Student: The target is a coil containing protein from unclassified Caudoviricetes, possibly just one domain of it: MTKHRHYDLIVAKAANMDLVVFIKLGDQWQVTGCHDNQVINIASHYDYFLCLHQHKEACLHWLKGGEIECLEGGTWLPFRRSHEWKKEAAVMNPTTKIRIKPKKEKRWIAYNRTTGSTYGTFDTKEVCEGYHPEHQHIEIEAEV

The starting binder is an antibody Fv: VH: QVQLQESGAELVRPGASVKLSCKASGYTSIHADMNWVKQRPGQGLEWIGNIETDTGYTNYNQKFKDKATLTVDKSSNTAYIQLSSPTSEDSAVYYCTRSEKEYHYWGQGTTLTVSA VL: DIQLTQSPALMSASPGEKVTMTCSASSSVLLVYWYQQKPRSSPKPWIYLTSKLNSGVPARFSGSGSGTSYSLTISSMEAEDAATYYCQQESASSVTFGGGTKLELK

Predicted complex (target, then binder):
């Protein structure tokens, strides 16, 4: 007995019609249109990807070559997978936390070793030193 | 470039099983469907069914499920359609087509004539 | 199964006229394909992915539509455009062709 190439994908969509369907046309991924939650229209000779609706924006960004992160054990880690869909994909799990990678810039804080107090952030080490010359000066990565 | 070479014209008696072939070359994807399409003289296009070249999975138009049998030989990249118990209504041009991603390729067609 | 209804079944146009033919689906589809067929010839892929022209198709042709309503337009009829045009859709289990629109030169 043979199965359709996209058997698992078709079954997943049939089990949850709210899933977002992406199709690869040429070298570009796109959403299958405004009716993607109403019709199962999956042909074996195309490449498809599915995600939960909550992950739509992050998933599309990633499929278009952008960077996304997944929260694992309290730490945001790069999501590095092929664009081949599997039913076990993180984007199929409602408890998974996924985000478009935020911009990060290097910033400076001043740290008082005696009290444990921190001050900042500052754009440069020189500015940090200017405000708090008596403290330890530490470079950090901060989300902007 | 994908090319599809269909077998030559056939003249058969009613009831004599017939098997048509379509050899694909120049393709770039293993994920393809080979389709068969019937066209009677002066009539439109009727999809008979298709077969996935890598898995052998088939889909049939309900109208043709008891008439046509689709197979593929992966080693020769050749798709086949077998027509059971042909009648004069089966006289038509039979096209094979290959679907790869967004591209569709057509063979030249095979004329089948079922004599009265 | 999704049925495709093409309208009109037969039409004619003079050189230079704008031509529009339609393909209506019984339920929503993602995209359609169009084929041109001349007598004694196999159908030729003409428009793919609803709106993109196959190689060698003159720029006077265009395709548009979404959901259940699709069309093929010729901005200015030329004699070589006289042919029968078919639309097509595809799903997981079936492929459907429209009944065709025969376009004649007036």
């Amino acid at each position: 007995m043979t199965k359709h190439r996209h058997y698992d994908l078709i079954v997943a969509k049939a089990a949850n019609m709210d899933l977002v369907v992406f199709i690869k046309l040429g070298d570009q991924w796109q959403v299958t249109g405004c009716h993607d939650n109403q019709v199962i229209n999956i042909a074996s000779h195309y490449d498809y990807f599915l995600c939960l609706h909550q992950h739509k924006e992050a998933c599309l960004h990633w499929l278009k070559g952008g960077e996304i992160e997944c929260l694992e054990g309290g730490t945001w880690l790069p999501f590095r997978r092929s664009h081949e869909w599997k039913k076990e994909a993180a984007v199929m799990n409602p408890t998974t936390k996924i985000r478009i990678k935020p911009k990060k810039e290097k910033r400076w804080i001043a740290y008082n070793r005696t009290t444990g107090s921190t001050y900042g952030t500052f754009d440069t080490k020189e500015v940090c030193e200017g405000y708090h010359p008596e403290h330890q000066h530490i470079e950090i990565e901060a989300e902007v | 470039q994908v090319q599809l070479q269909e077998s030559g014209a056939e003249l058969v008696r009613p009831g004599a099983s017939v098997k048509l072939s379509c050899k694909a070359s120049g393709y770039t994807s293993i994920h393809a469907d080979m389709n068969w399409v019937k066209q009677r003289p002066g009539q439109g296009l009727e999809w008979i069914g298709n077969i996935e070249t890598d898995t052998g999975y088939t889909n049939y138009n309900q109208k043709f499920k008891d008439k046509a049998t689709l197979t593929v030989d992966k080693s020769s990249n050749t798709a086949y359609i077998q027509l059971s118990s042909p009648t004069s209504e089966d006289s038509a041009v039979y096209y094979c087509t290959r679907s790869e991603k967004e591209y569709h390729y057509w063979g030249q067609g095979t004329t089948l004539t079922v004599s009265a | 199964d999704i049925q495709l209804t093409q309208s009109p079944a037969l039409m004619s146009a003079s050189p230079g006229e704008k031509v529009t033919m339609t393909c209506s689906a019984s339920s929503s589809v993602l995209l359609v394909y169009w084929y041109q067929q001349k007598p004694r010839s196999s159908p030729k892929p003409w428009i793919y992915l609803t709106s993109k022209l196959n190689s060698g198709v003159p720029a006077r042709f265009s395709g548009s539509g979404s959901g259940t309503s699709y069309s093929l337009t010729i901005s200015s009829m030329e004699a070589e455009d006289a042919a029968t045009y078919y639309c097509q859709q595809e799903s997981a289990s079936s492929v459907t062709f429209g009944g065709g629109t025969k376009l004649e030169l007036k």

Tutor: All structures and binding effects here are computed estimates that only experiments could confirm.

Student: Numbering each chain sequentially, does the variant with heavy-chain D33E and light-chain N54E bind more tightly than the starting design?

Tutor: No, predicted binding is weaker. Heavy-chain Asp33 hydrogen-bonds to target Ser44 and rests against His45, while light-chain Asn54 has no steady contact. The variant cannot be placed reliably, but glutamate's extra length may overshoot Ser44.

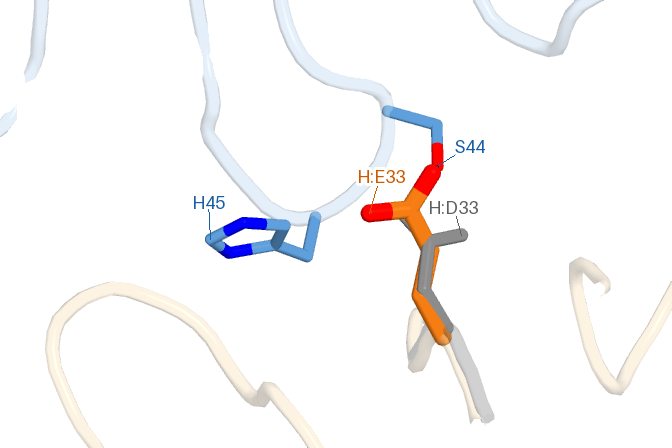
Heavy-chain D33E near target Ser44 and His45, with the old side chain gray, the new one orange and the target's residues blue. These views use one predicted model apiece and draw its polar contacts as dashes; a bond that most other predictions lack is treated as absent in the text.

Student: True or false: heavy-chain S99Q with light-chain L30Y weakens binding.

Tutor: True, it is predicted to weaken. Heavy-chain Ser99 lies against target His45, and light-chain Leu30 against target Ile23 and Thr32. The new binding geometry is uncertain, though either larger side chain could crowd its neighbors.

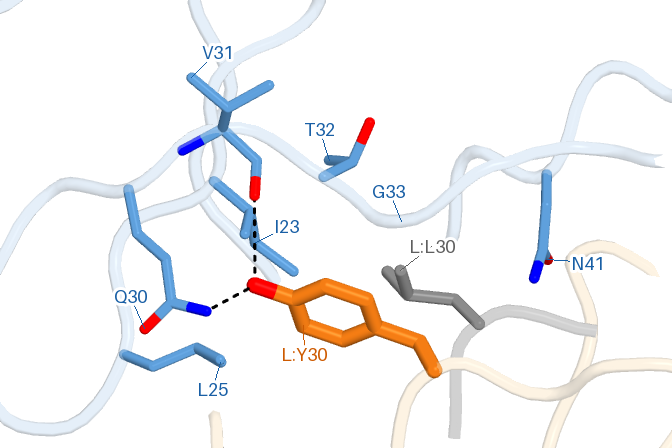
Light-chain L30Y near target Ile23, Thr32 and Asn41.

Student: Do heavy-chain T55Y and light-chain E90A compromise recognition?

Tutor: Yes, in the predictions. Heavy-chain Thr55 only grazes target Thr2 and Lys3, but light-chain Glu90 hydrogen-bonds to target His45 and Tyr46. Alanine's side chain cannot make those bonds, a plausible cause, although no dependable arrangement emerges to check.

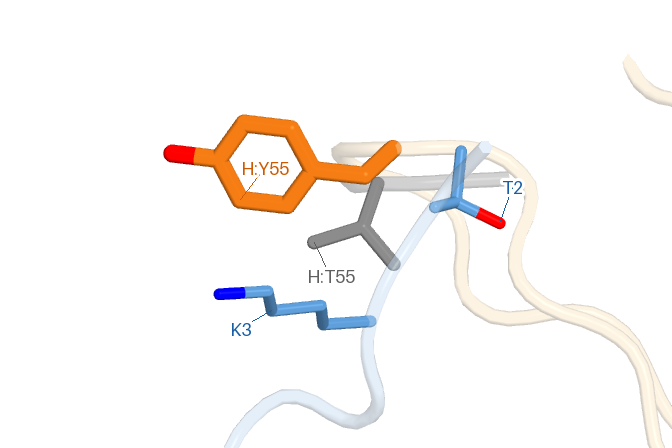
Heavy-chain T55Y overlaid on the earlier pose, near target Thr2 and Lys3.

Student: Would heavy-chain E100M with light-chain L31E and L49F disrupt binding?

Tutor: Yes, modelled binding suffers. Heavy-chain Glu100 brushes target His45. Light-chain Leu49 leans on target Leu25, and light-chain Leu31 skims target Leu25 and Tyr46. The new contacts are unresolved, but a charge may be unwelcome beside that greasy patch.

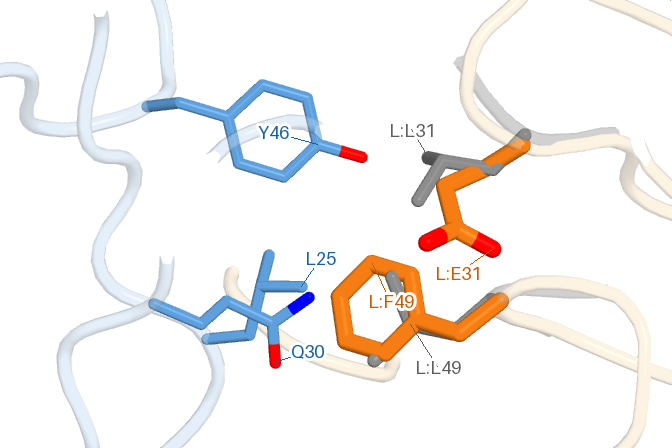
Light-chain L31E and L49F overlaid on the earlier pose, near target Leu25, Gln30 and Tyr46.

Student: Suppose we introduce heavy-chain G56I and S99N with light-chain S28R. What happens?

Tutor: Binding is expected to weaken. Heavy-chain Gly56 just reaches target Thr2, heavy-chain Ser99 meets target His45, and light-chain Ser28 meets target His35. All three grow, and with no settled placement, any could be responsible.

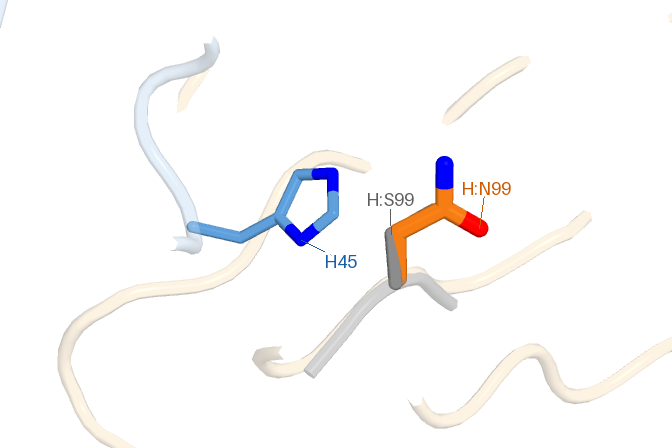
Heavy-chain S99N near target His45.

Student: Does the variant with heavy-chain D33Q and light-chain V29N bind more tightly?

Tutor: No, computed binding is weaker. Light-chain Val29 hardly reaches target Asn41, whereas heavy-chain Asp33 bonds to target Ser44. The complex is ill-defined, but glutamine, like glutamate, may be too long at heavy-chain position 33.

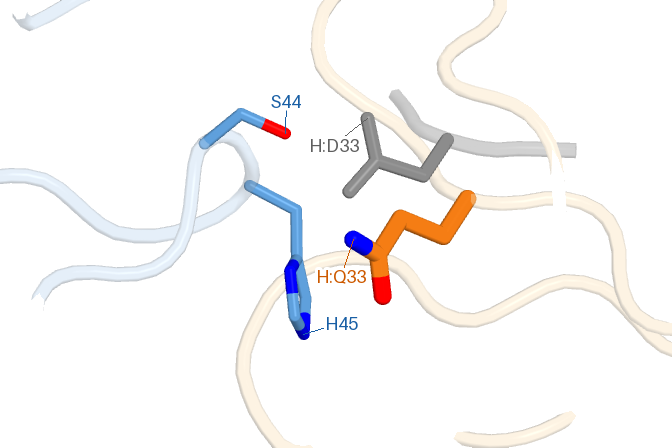
Heavy-chain D33Q near target Ser44 and His45.

Student: True or false: heavy-chain K101N with light-chain S28L makes a weaker binder.

Tutor: True, by prediction. Light-chain Ser28 touches target His35, and heavy-chain Lys101 hydrogen-bonds to target His45 through its backbone. Asparagine could do that too, so the old contacts don't explain the result, and the new ones are uncertain.

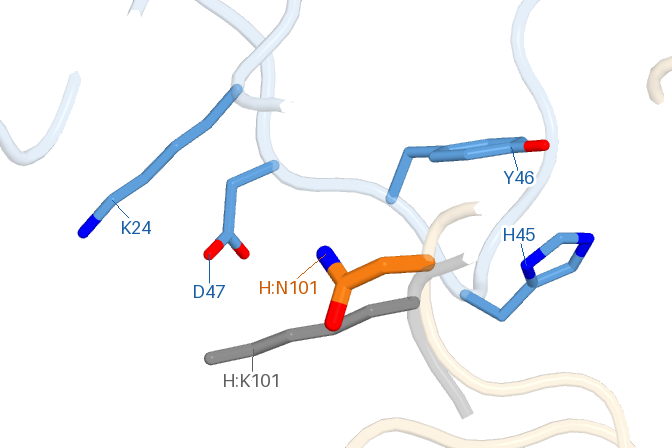
Heavy-chain K101N near target His45, Tyr46 and Asp47.

Student: Do heavy-chain E102L and light-chain L30D compromise recognition?

Tutor: Yes, predicted recognition is poorer. Heavy-chain Glu102 hydrogen-bonds to the backbone of target Gly26, which leucine's side chain cannot do. Light-chain Asp30 would bring a charge to where leucine meets target Ile23. Either might hurt; the variant has no trustworthy placement.

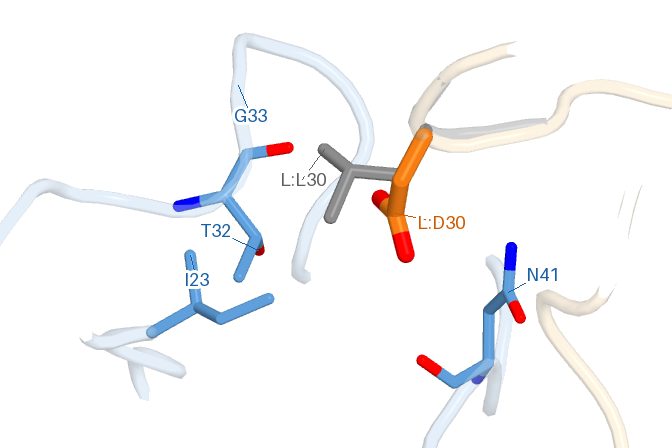
Light-chain L30D overlaid on the earlier pose, near target Ile23, Thr32 and Asn41.

Student: Would light-chain L31F and A92R disrupt binding?

Tutor: No, they greatly enhance predicted binding, making this the best design so far. Where light-chain Leu31 only skimmed the surface, Phe31 nestles against target Ile23 and Leu25, plausibly covering that hydrophobic patch better. Light-chain Arg92 gives up alanine's backbone bond and contact with target Ile42, but lies along Val39 and Asn41 and hydrogen-bonds to the latter.

Nearby, light-chain Leu30 shifts from target Ile23 to Asn41, light-chain Glu90 settles against target His45, and heavy-chain Glu102 reaches target Leu25. Neither mutation can take sole credit.

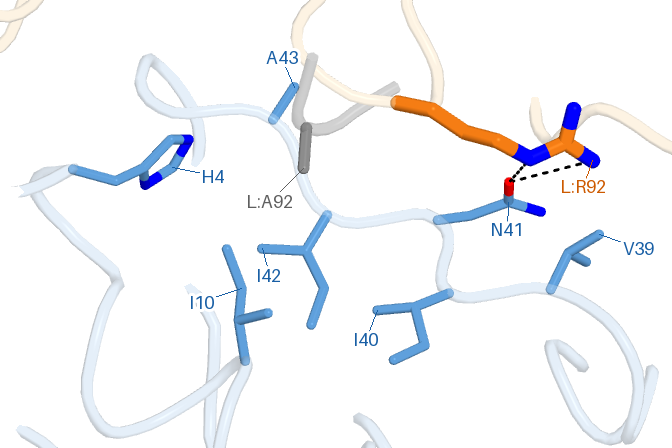
Light-chain A92R near target Val39, Asn41 and Ile42.

Student: Suppose we add heavy-chain E52Q and light-chain E90I to that design. What happens?

Tutor: Predicted binding drops sharply. Heavy-chain Glu52 bonds to the backbone of target Arg5 and touches Ser44, while light-chain Glu90 bonds to target His45 and Tyr46. The new geometry is unclear, but both negative charges go, and isoleucine's side chain, like alanine's, cannot hydrogen-bond.

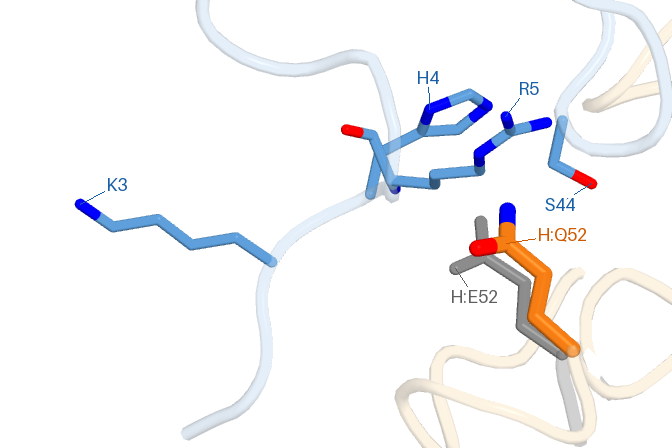
Heavy-chain E52Q overlaid on the earlier pose, near target His4, Arg5 and Ser44.

Student: Does the variant with heavy-chain S99R and light-chain F31L bind more tightly than the best design so far?

Tutor: No, modelled binding is far weaker. The light chain loses the ring covering target Ile23 and Leu25, and heavy-chain Ser99, beside target His45, is enlarged again. No clear fit emerges, so this cannot isolate the phenylalanine's worth.

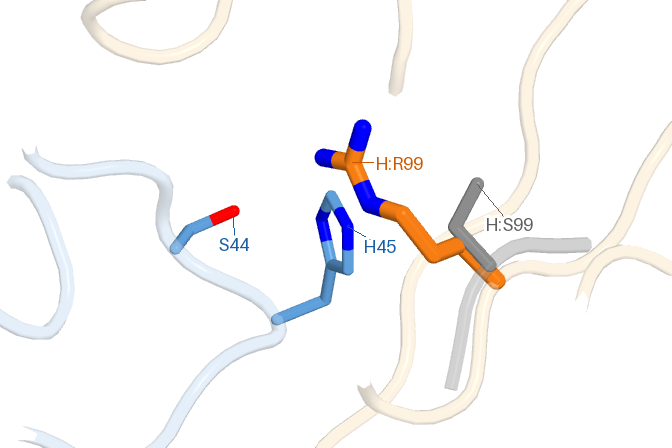
Heavy-chain S99R overlaid on the earlier pose, near target Ser44 and His45.

Student: True or false: heavy-chain D33S with light-chain S28Y weakens binding.

Tutor: False, it is predicted to strengthen, and this becomes the best design so far. Heavy-chain Ser33 keeps aspartate's hydrogen bond to target Ser44 but lets go of His45, suggesting that a short polar side chain suffices without a charge. Heavy-chain Glu52 gains a bond to target Ser44, while heavy-chain Lys101 loses one of its backbone bonds to target His45.

Light-chain Ser28 by now only brushes target Asn41, whereas Tyr28 rests against target His35. A ring may suit that histidine better than arginine or leucine, though none appears as a lone mutation.

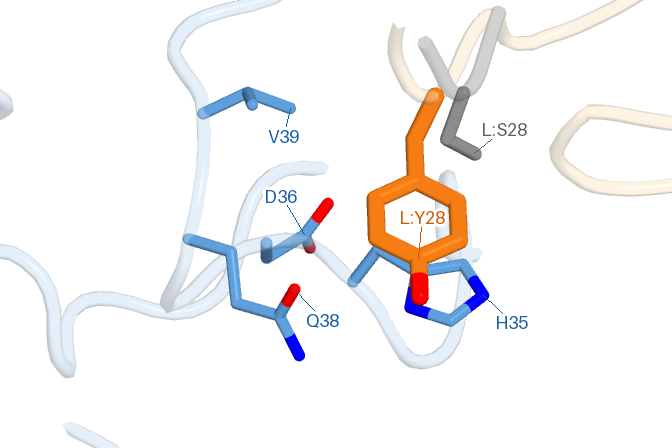
Light-chain S28Y near target His35, Gln38 and Val39.

Student: Do heavy-chain S29F and T58I with light-chain Y33F compromise recognition?

Tutor: No, predicted recognition improves, and all three carry forward into the best design so far. Neither heavy-chain position steadily touches the target, before or after. Light-chain Tyr33 hydrogen-bonds to target Tyr46, while Phe33, lacking the hydroxyl, only grazes it. That bond seems dispensable, but the contacts don't explain the gain.

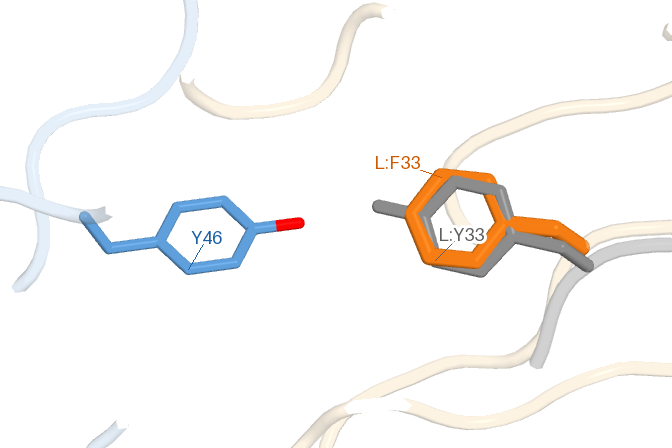
Light-chain Y33F near target Tyr46.

Student: Would heavy-chain S33R and light-chain S91E disrupt binding?

Tutor: Yes, severely, according to the predictions. Heavy-chain Ser33 bonds to target Ser44, while light-chain Ser91 touches target Asn41 and pairs backbones with Ile42. The variant's position is uncertain, but long, charged side chains may not fit where these serines sit.

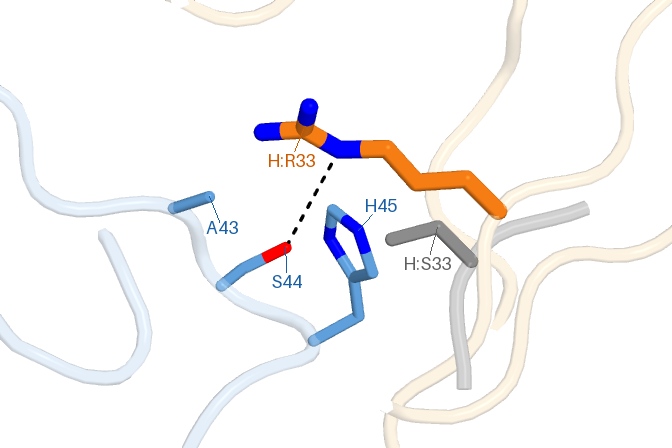
Heavy-chain S33R near target Ala43, Ser44 and His45.

Student: Suppose we introduce heavy-chain E52W and K101W with light-chain S93M. What happens?

Tutor: Binding is expected to weaken greatly. Heavy-chain Glu52 hydrogen-bonds to target Ser44, the backbone of heavy-chain Lys101 to target His45 and Tyr46, and light-chain Ser93 to target His4 and the Ser44 backbone. No convincing complex emerges; bulky, largely nonpolar replacements may break up this network.

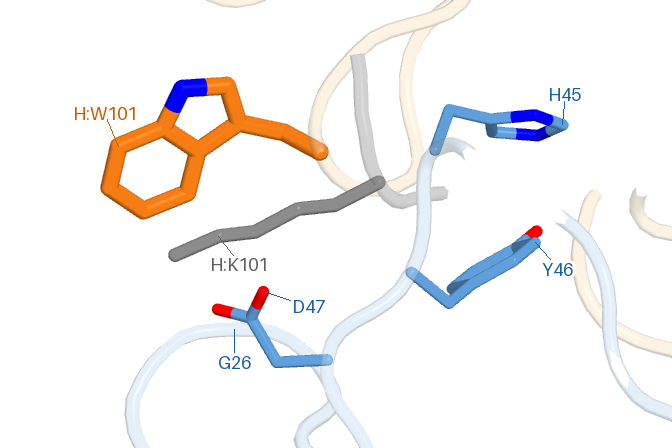
Heavy-chain K101W overlaid on the earlier pose, near target Gly26, His45, Tyr46 and Asp47.

Student: Which design is best overall?

Tutor: The one combining heavy-chain S29F, D33S and T58I with light-chain S28Y, L31F, Y33F and A92R. Its interface is confidently modelled, and its predicted binding is far better than the starting design's.

Its sequence is: VH: QVQLQESGAELVRPGASVKLSCKASGYTFIHASMNWVKQRPGQGLEWIGNIETDTGYINYNQKFKDKATLTVDKSSNTAYIQLSSPTSEDSAVYYCTRSEKEYHYWGQGTTLTVSA VL: DIQLTQSPALMSASPGEKVTMTCSASSYVLFVFWYQQKPRSSPKPWIYLTSKLNSGVPARFSGSGSGTSYSLTISSMEAEDAATYYCQQESRSSVTFGGGTKLELK

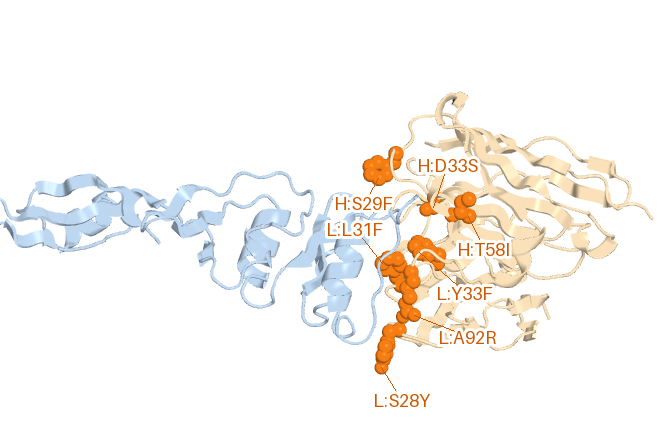
The whole final complex, with the target pale blue, the binder pale orange and side chains that differ from the start as orange spheres.

Student: What does this target want from a binder?

Tutor: The predictions favor a polar network around the target's loop from Asn41 to Tyr46. That means a short hydrogen-bonding side chain at heavy-chain 33, glutamates at heavy-chain 52 and light-chain 90, serines at heavy-chain 99 and light-chain 91 and 93, and backbone bonds from heavy-chain Lys101.

Around it, they favor hydrophobic cover for target Ile23 and Leu25 from light-chain Phe31 and Leu49, an aromatic ring at light-chain 28 against target His35, and light-chain Arg92 along target Val39 and Asn41. Light-chain Leu30 meets target Thr32, heavy-chain Glu102 bonds to target Gly26, and heavy-chain His31 and Tyr57 hold the target's N-terminal stretch.

They disfavor long side chains at heavy-chain 33, larger ones at heavy-chain 99, charges at light-chain 30 or 31, and losing the hydrogen-bonding glutamates. Since every variant combines mutations, each single-position preference remains an inference.